# Mutating a minibinder against a Methyltransf_11 protein

The target is a Methyltransf_11 domain-containing protein from Caenorhabditis.

Target sequence: MHLDYPNFKDLEILEVSCGQGHSLELIERLHGPTKLLVGCDKVVVNSERNIVYGDAINLPFEDDSFDFVVNVEASHLYSDYPKFFQEVARVLKPGGVFCWMDIRYSFEIFPTQFAAEEAGLNLRRWESCNKEVIEGIKKVSKKYDEKLEKAPFYVKIFKNSLRDTYCAPGTEAYERLRTGKKKYLAAMWIKE

Starting binder: MSKAEEYLESPGFNRIIKEMVALAIALIAYRGIVYFAFLTGSDDEEEVEEEFEEVLDDLLEDL

Computed backbone of the complex, before any changes:
């Protein structure tokens, strides 16, 4: 099962806007042990994981500190998107990689790539994952739609807002992904 | 070539992308799991986290 898993034994890794640290746990489980694995967030809600306070546009780390920086589902919320890329580039070691995944309108693609390039990051991978994400959302939505059908009436009153939160088929968020108006993007940049 | 750059060229690269996709979908689901627990009056944070892990594991197995 793990024959092809890359091992991150000698790597120092940061996750920006890590929330409760679900990604940190997954990284350590699948690719660990690591040399260093730290998350940062503006709200530190889980003291059981290696998470520190940090603002994505003013990271509390020194220059050239990390081999990998990871950011998942968070950057669309940042107030200064170009500054975020500058901070990522700053904290990456030369030769380090920024692994990024987020949802963007198609018209945001070029500005995103431009901001990373201006920060000194070189694009190595760019993939639209809409098909894979939609297939996964449909599977998860079927499970939770079935659970909702069995739920008490006072839960069912909130059916539409519940379905919005897991992006169920028929919601506006789902349709934007289905039609390609929004893209679920995965990218990797390297700092030279 | 840096160690990080070597991972970009490794046979495991496509697996990393698939793991990120599975995680992204699970995080979308997590918001729904939390909301469902709130509406049913559950205050069991461990149960919410266990359900999240089940969803994530199911998605990872489909890779």
């Amino acid at each position: 099962m793990h024959l092809d898993y890359p091992n991150f034994k000698d790597l120092e890794i940061l996750e920006v806007s890590c929330g409760q640290g679900h990604s940190l746990e997954l990284i350590e489980r699948l690719h660990g042990p690591t040399k260093l694995l730290v998350g940062c967030d503006k709200v530190v809600v889980n003291s059981e994981r290696n998470i520190v306070y940090g603002d994505a546009i003013n990271l509390p780390f020194e220059d050239d500190s990390f081999d990998f920086v990871v950011n998942v589902e968070a950057s669309h919320l940042y107030s200064d998107y170009p500054k975020f890329f500058q901070e990522v580039a700053r904290v990456l070691k030369p030769g380090g990689v920024f692994c990024w995944m987020d949802i963007r309108y198609s018209f945001e693609i070029f500005p995103t790539q431009f901001a990373a390039e201006e920060a000194g990051l070189n694009l190595r991978r760019w993939e639209s994952c809409n098909k894979e994400v939609i297939e996964g959302i449909k599977k998860v939505s079927k499970k939770y739609d079935e659970k909702l059908e069995k739920a008490p009436f006072y839960v069912k009153i909130f059916k539409n807002s519940l379905r919005d939160t897991y992006c169920a088929p028929g919601t506006e968020a789902y349709e934007r992904l289905r039609t390609g108006k929004k893209k679920y993007l995965a990218a990797m940049w390297i700092k030279e | 070539m840096s160690k990080a750059e070597e991972y970009l060229e490794s046979p495991g690269f496509n697996r990393i992308i698939k793991e990120m996709v599975a995680l992204a979908i699970a995080l979308i689901a997590y918001r729904g799991i939390v909301y469902f627990a709130f509406l049913t009056g559950s205050d069991d944070e461990e149960e919410v986290e266990e359900e999240f892990e089940e969803v994530l594991d199911d998605l990872l197995e489909d890779l």

All structures and binding changes here are computed predictions, not laboratory measurements.

## Mutant 1

Q: The starting binder is our first reference. Its Y7 rests on target P6, F8 and F68, R15 meets target Y5, and R31 grazes target T165. Would Y to L at position 7, R to Q at 15 and R to G at 31 strengthen its grip?

A: No, predicted binding stays roughly where it was. L7 holds only target F8, while Q15 and G31 keep the old contacts, suggesting that neither arginine is essential.

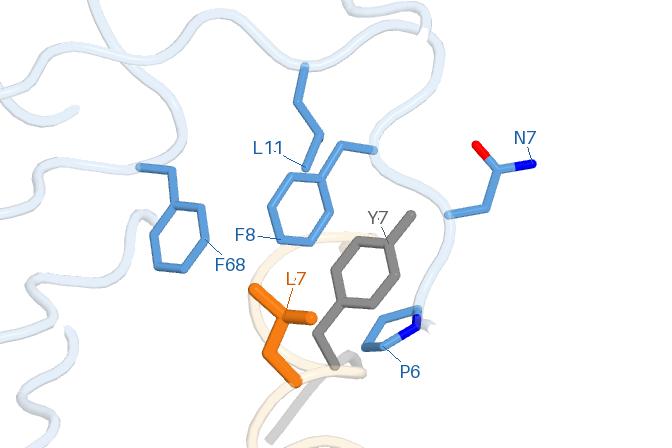
Y to L at position 7 near target P6, F8 and F68, with the old side chain gray, the new one orange and target residues blue. Here and below, any dashes link polar atoms that lie close in one sampled model; only those that persist from model to model count as bonds in the text.

## Mutant 2

Q: Binder F13 touches target R125 and M188, L39 lies against target V155, F158 and L162, and E51 bonds to target Y144 and K147. How do F to V at position 13, L to Y at 39 and E to F at 51 rate for affinity: positive, negative or null?

A: Null, the model suggests. V13 keeps target M188, and Y39 covers the same greasy patch as leucine. F51 trades polar bonds for packing on target K143 and Y144, perhaps an even exchange.

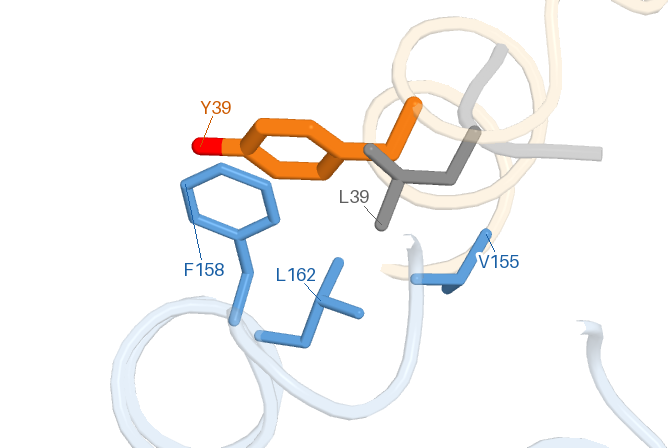
L to Y at position 39, with target V155, F158 and L162.

## Mutant 3

Q: In the binder's second helix, Y30 hydrogen-bonds to target Q20 and leans on H22, while L39 covers the greasy patch. Do Y to F at position 30 and L to E at 39 reduce binding?

A: Yes, they are predicted to reduce it. F30 lacks the hydroxyl that bonds to target Q20, and E39 retains only target F158. A charge probably suits this nonpolar surface poorly.

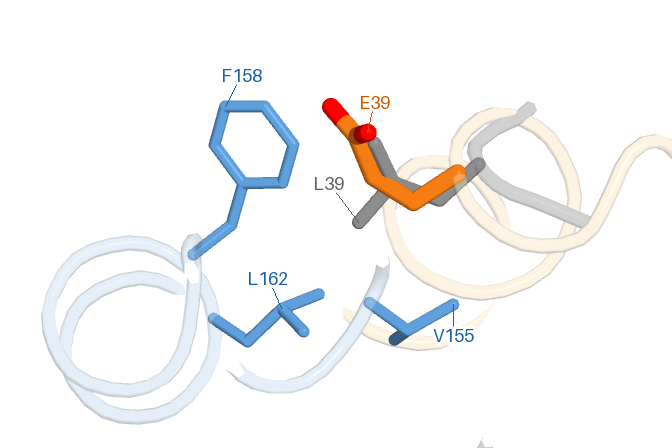
L to E at position 39, with target V155, F158 and L162.

## Mutant 4

Q: Binder Y30 and F52 both touch target H22, and L39 meets target V155, F158 and L162. With Y to L at position 30, L to M at 39 and F to M at 52, should we expect to keep, gain or lose binding?

A: The prediction is a loss. M52 keeps target H22, but L30 only skims it and cannot bond to Q20, and M39 misses target L162. Thinner coverage at either site could be responsible.

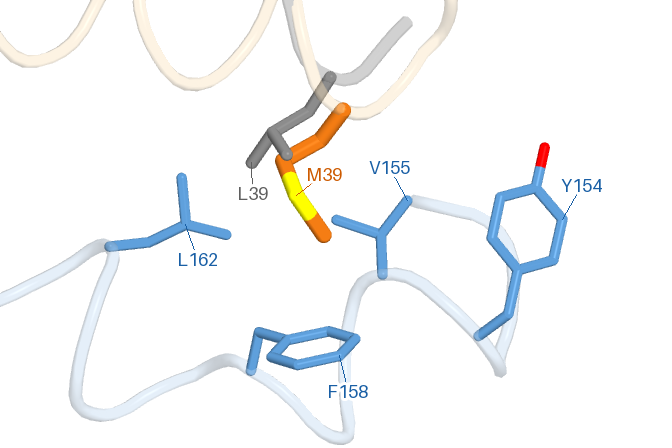
L to M at position 39, with target Y154, V155, F158 and L162.

## Mutant 5

Q: Binder N14 just brushes target R125, as binder E54 does target K143. Is the mutant with N to Y at position 14 and E to D at 54 a stronger binder?

A: No, it is predicted to bind about as well. Y14 grazes target E127 and the shorter D54 has no lasting contact. Both positions seem peripheral in this reference.

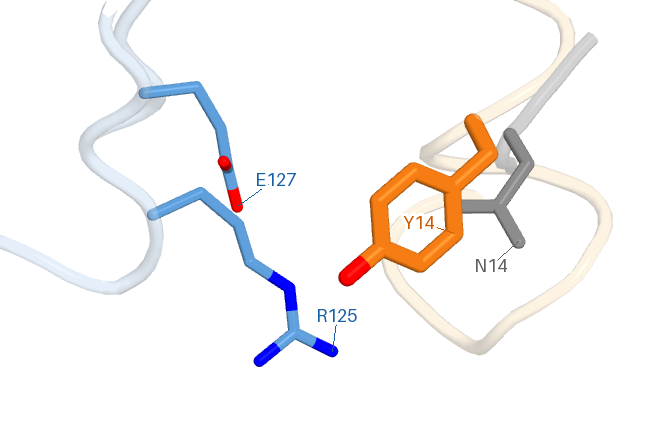
N to Y at position 14, with target R125 and E127.

## Mutant 6

Q: Binder Y7 sits on target P6, F8 and F68, E9 grazes target R124, and V55 meets target Y144. Would ordering Y to F at position 7, E to L at 9 and V to P at 55 give us a better binder?

A: No, a worse one is predicted. F7 loses target F8, L9 finds no steady partner, and P55 shifts to target V140. Proline may distort the binder's third helix, where E51 also lets go of target Y144.

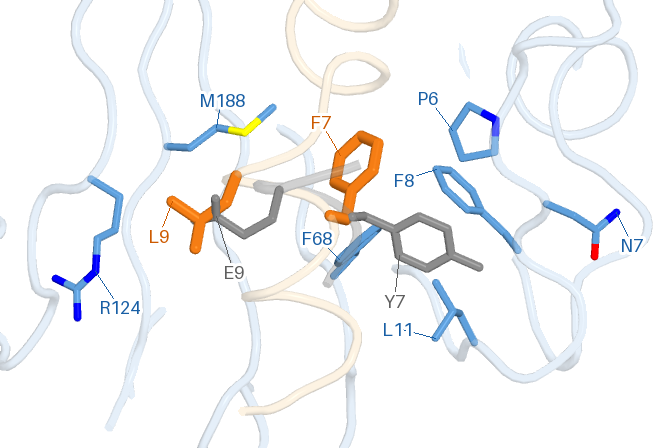
Y to F at position 7 and E to L at 9, with target P6, F8, F68 and R124.

## Mutant 7

Q: In the binder's first helix, Y7 meets target P6, F8 and F68, and L8 meets target V97, R124 and M188. Would Y to L at position 7 and L to M at 8 tighten the grip?

A: Yes, predicted binding strengthens, and both mutations enter the reference. L7 keeps tyrosine's partners. M8 adds target I190 and R125, with a backbone hydrogen bond to the latter. Flexible methionine may fit these target strands better, though neither mutation is tested alone.

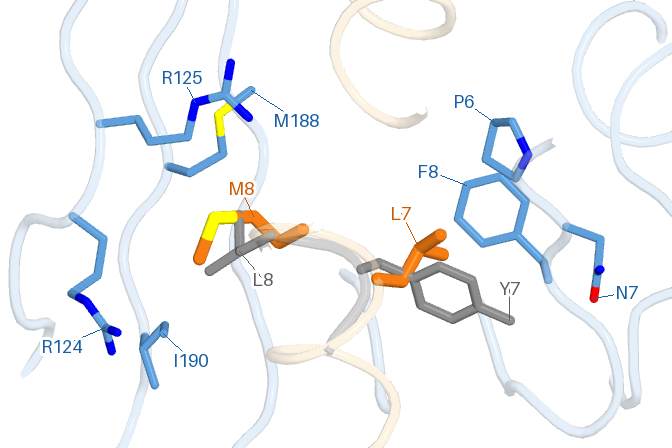
L to M at position 8 and Y to L at 7, with target P6, F8, R124, R125, M188 and I190.

## Mutant 8

Q: Binder L7 touches target P6, F8 and F68, I28 touches target Y166 and C167, and E53 sits near the like-charged target E25. Are L to F at position 7, I to L at 28 and E to D at 53 positive, negative or null for affinity?

A: Negative, by prediction. F7 only grazes target P6, L28 moves to target I137, and D53 leaves the repulsion unresolved. Binder S2 and K3 also lose bonds to the target, so the ring may displace the first helix.

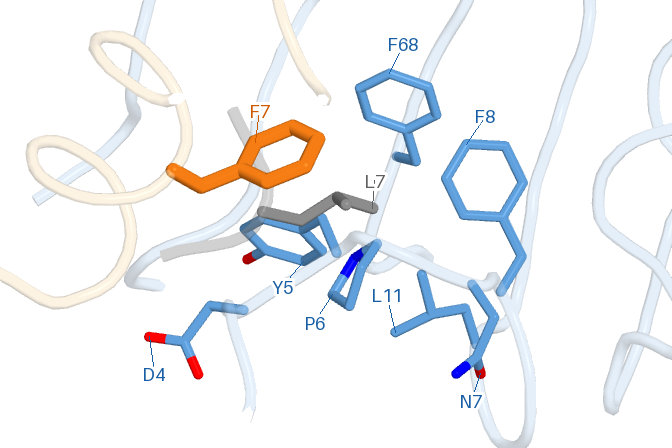
L to F at position 7, with target P6, F8 and F68.

## Mutant 9

Q: Binder I16 nestles against target P6, F8 and H31, and R31 bonds to the backbone of target T165. Binder Y35 bonds to target S161 and covers L162 and T165. Do I to G at position 16, R to T at 31 and Y to N at 35 reduce binding?

A: Yes, modelled binding falls. T31 still touches target T165, but N35 makes only glancing contact and G16 nothing steady. Glycine removes packing and tends to destabilize helices, making it a plausible cause.

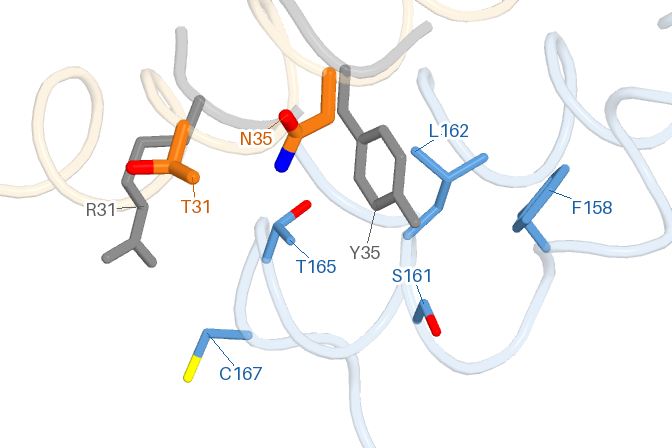
Y to N at position 35 and R to T at 31, with target S161, L162 and T165.

## Mutant 10

Q: Binder L23 touches target H22, S23 and L26, G32 skims target L162, T165 and Y166, and D58 grazes target K139. Is binding expected to hold, rise or fall with L to F at position 23, G to M at 32 and D to E at 58?

A: It is expected to hold. F23 keeps leucine's partners, E58 grazes target K143, and M32 settles against target Y144, L162 and Y166. That packing may be offset as binder F36 loses target L162.

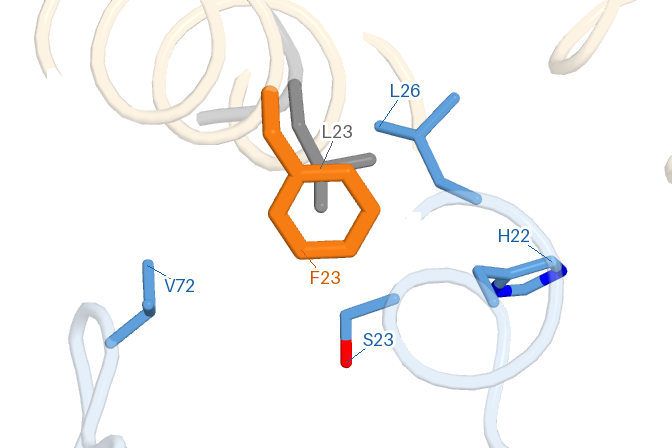
L to F at position 23, with target H22, S23 and L26.

## Mutant 11

Q: Binder I25 rests on target V133 and G136, R31 bonds to the backbone of target T165, and E53 faces target E25. Do I to V at position 25, R to P at 31 and E to R at 53 make a stronger binder?

A: Yes, the prediction is stronger, and all three join the reference. V25 adds target I137. P31 only brushes target T165, but neighbouring binder G32 gains a backbone hydrogen bond to it. R53 turns repulsion into a salt bridge with target E25, despite lying near target R29. That charge reversal is a plausible contributor, but is not isolated.

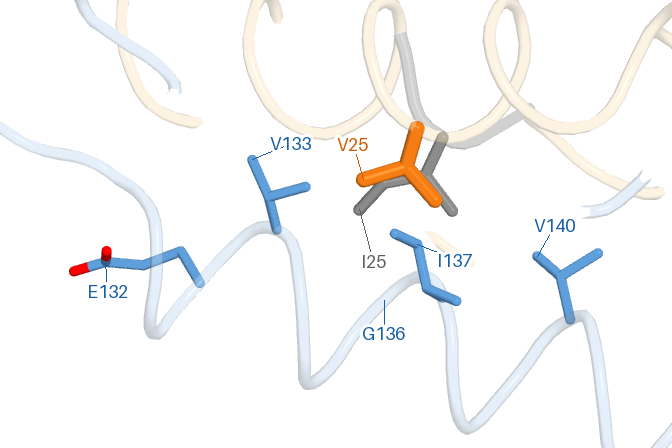
I to V at position 25, with target V133, G136 and I137.

## Mutant 12

Q: Binder L7 lies on target P6, F8 and F68, while P31 skims target T165. Would ordering L to H at position 7 and P to H at 31 get us a better binder?

A: No, the model predicts a worse one. Binder H31 still just grazes target T165, and H7 loses target P6. A polar ring may suit this nonpolar cluster less well than leucine.

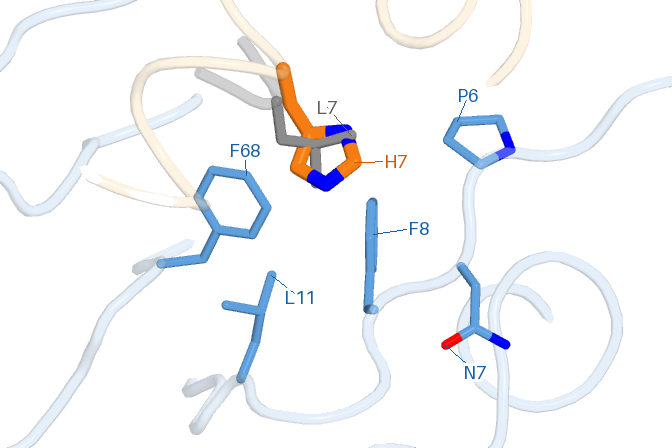
L to H at position 7, with target P6, F8 and F68.

## Mutant 13

Q: Binder R15 meets target Y5, and I28 fits against target I137, C167 and Y184. Would R to A at position 15 and I to L at 28 strengthen the grip?

A: No, the predicted grip weakens. A15 keeps target Y5 and adds L3, while L28 exchanges target C167 for E73. Both L28 mutants lose that cysteine and fare worse, hinting that isoleucine's branching fits better.

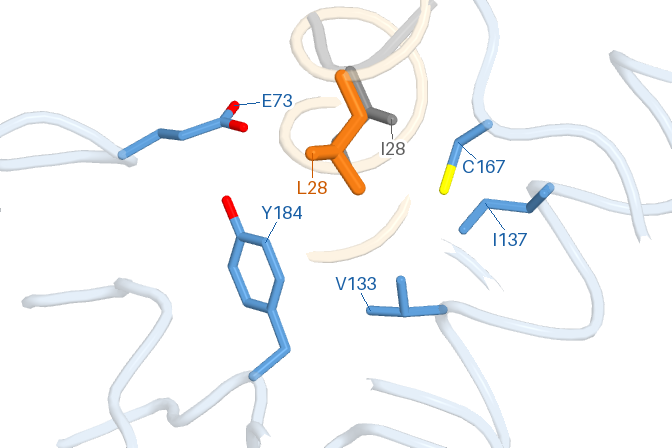
I to L at position 28, with target E73, I137, C167 and Y184.

## Mutant 14

Q: Binder I16 touches target P6, F8 and H31, Y35 engages target S161, L162 and T165, and E45 has no steady partner. How do I to V at position 16, Y to V at 35 and E to L at 45 rate for affinity?

A: Null is the computed rating. V16 keeps isoleucine's partners, L45 grazes target Q20, and V35 retains only faint contact. Y35 thus appears dispensable, which points more toward G16 or T31 in mutant 9.

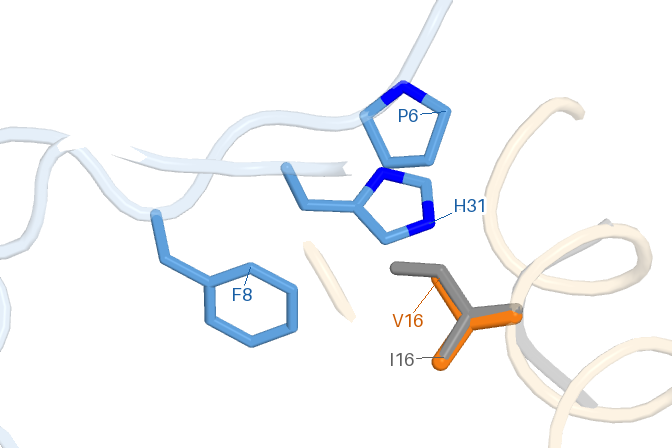
I to V at position 16, with target P6, F8 and H31.

## Mutant 15

Q: Binder V21 meets target M101, C129 and E132, and A29 skims target V140, T165 and Y166. Do V to I at position 21 and A to N at 29 reduce binding?

A: No, predicted binding holds. I21 keeps the same partners and N29 rests on target V140 and Y166, although binder G32 loses its backbone bond. Both sites seem to have room for modest growth.

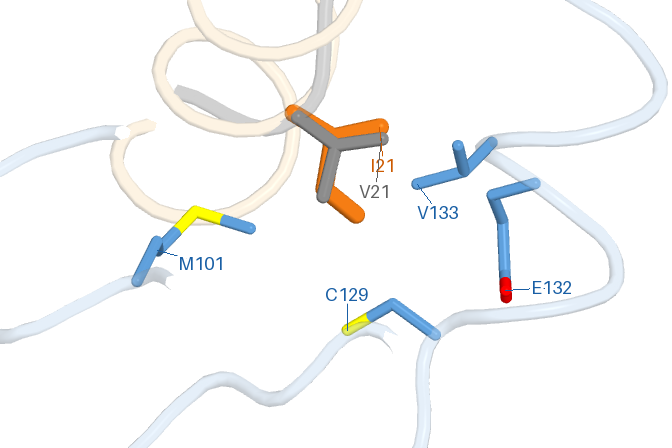
V to I at position 21, with target M101, C129 and E132.

## Mutant 16

Q: Binder I17 touches target M188, A29 skims target V140, T165 and Y166, and L39 covers target V155, F158 and L162. Should I to W at position 17, A to F at 29 and L to V at 39 keep, gain or lose binding?

A: They are predicted to lose binding. W17 spreads across target R125, E127 and A186 to M188, and F29 reaches target I137 and S141, but V39 loses target L162. That gap, or crowding by the large rings, may outweigh the added contact.

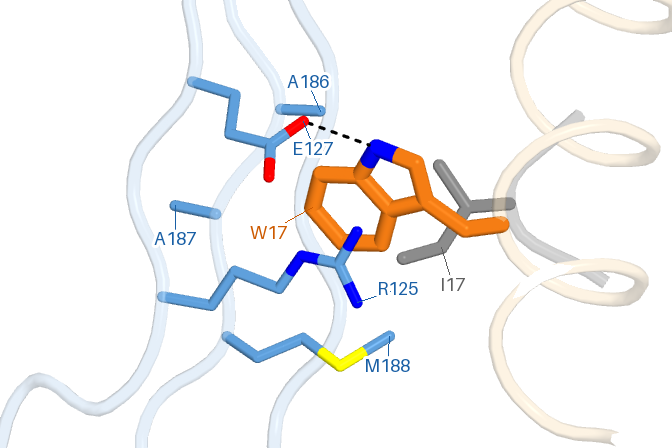
I to W at position 17, with target R125, E127, A186, A187 and M188.

## Mutant 17

Q: Binder M8 lies on target V97, R124, M188 and I190, and E9 forms a salt bridge with target R124. Is the mutant with M to I at position 8 and E to Q at 9 stronger?

A: No, its predicted binding is about equal. I8 keeps target V97 and M188, adds F68 and bonds to R125 through the backbone. Q9 only grazes target R124, so that salt bridge seems optional.

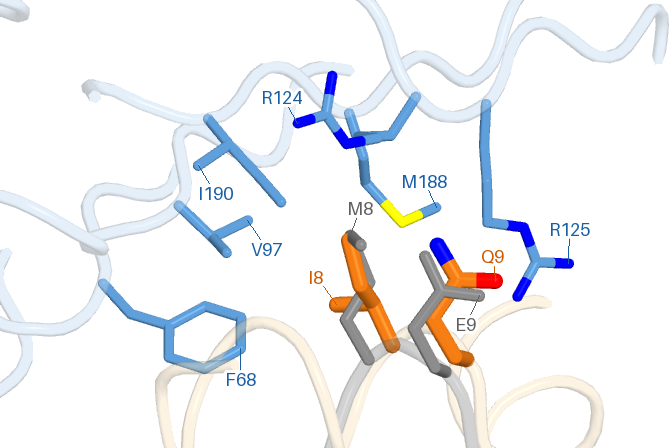
M to I at position 8 and E to Q at 9, with target F68, V97, R124 and M188.

## What the target wants

The best design is mutant 11, which carries L7, M8, V25, P31 and R53. It has a confidently modelled interface and better predicted binding than the start.

Final binder: MSKAEELMESPGFNRIIKEMVALAVALIAYPGIVYFAFLTGSDDEEEVEEEFREVLDDLLEDL

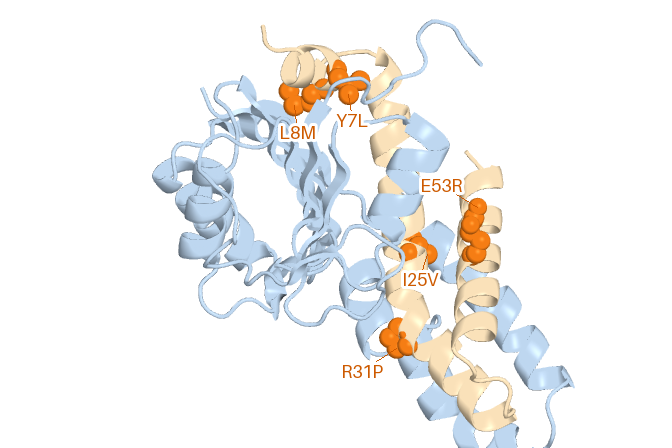
The final complex, with the target pale blue, the binder pale orange and side chains that differ from the start as orange spheres.

Because mutations come in groups, each preference is an inference. In the binder's first helix, the predictions favor leucine at 7 against target P6, F8 and F68, and methionine or isoleucine at 8 against target V97 and M188.

Along the second helix, they favor branched nonpolar residues: isoleucine or valine at 16, valine at 25 by target V133 and I137, and isoleucine at 28 by target C167. Position 39 suits leucine or tyrosine, which span target V155, F158 and L162. Tyrosine is favored at 30 beside target H22, although the best design lacks its bond to target Q20. Proline is accommodated at 31.

In the third helix, the predictions favor arginine at 53 opposite target E25, while the binder's acidic residues pair with target R29, K139, K143 and K147.

They disfavor mutants with phenylalanine or histidine at 7, glycine at 16, leucine at 28, proline at 55, large rings at both 17 and 29, or a residue at 39 that leaves target L162 uncovered.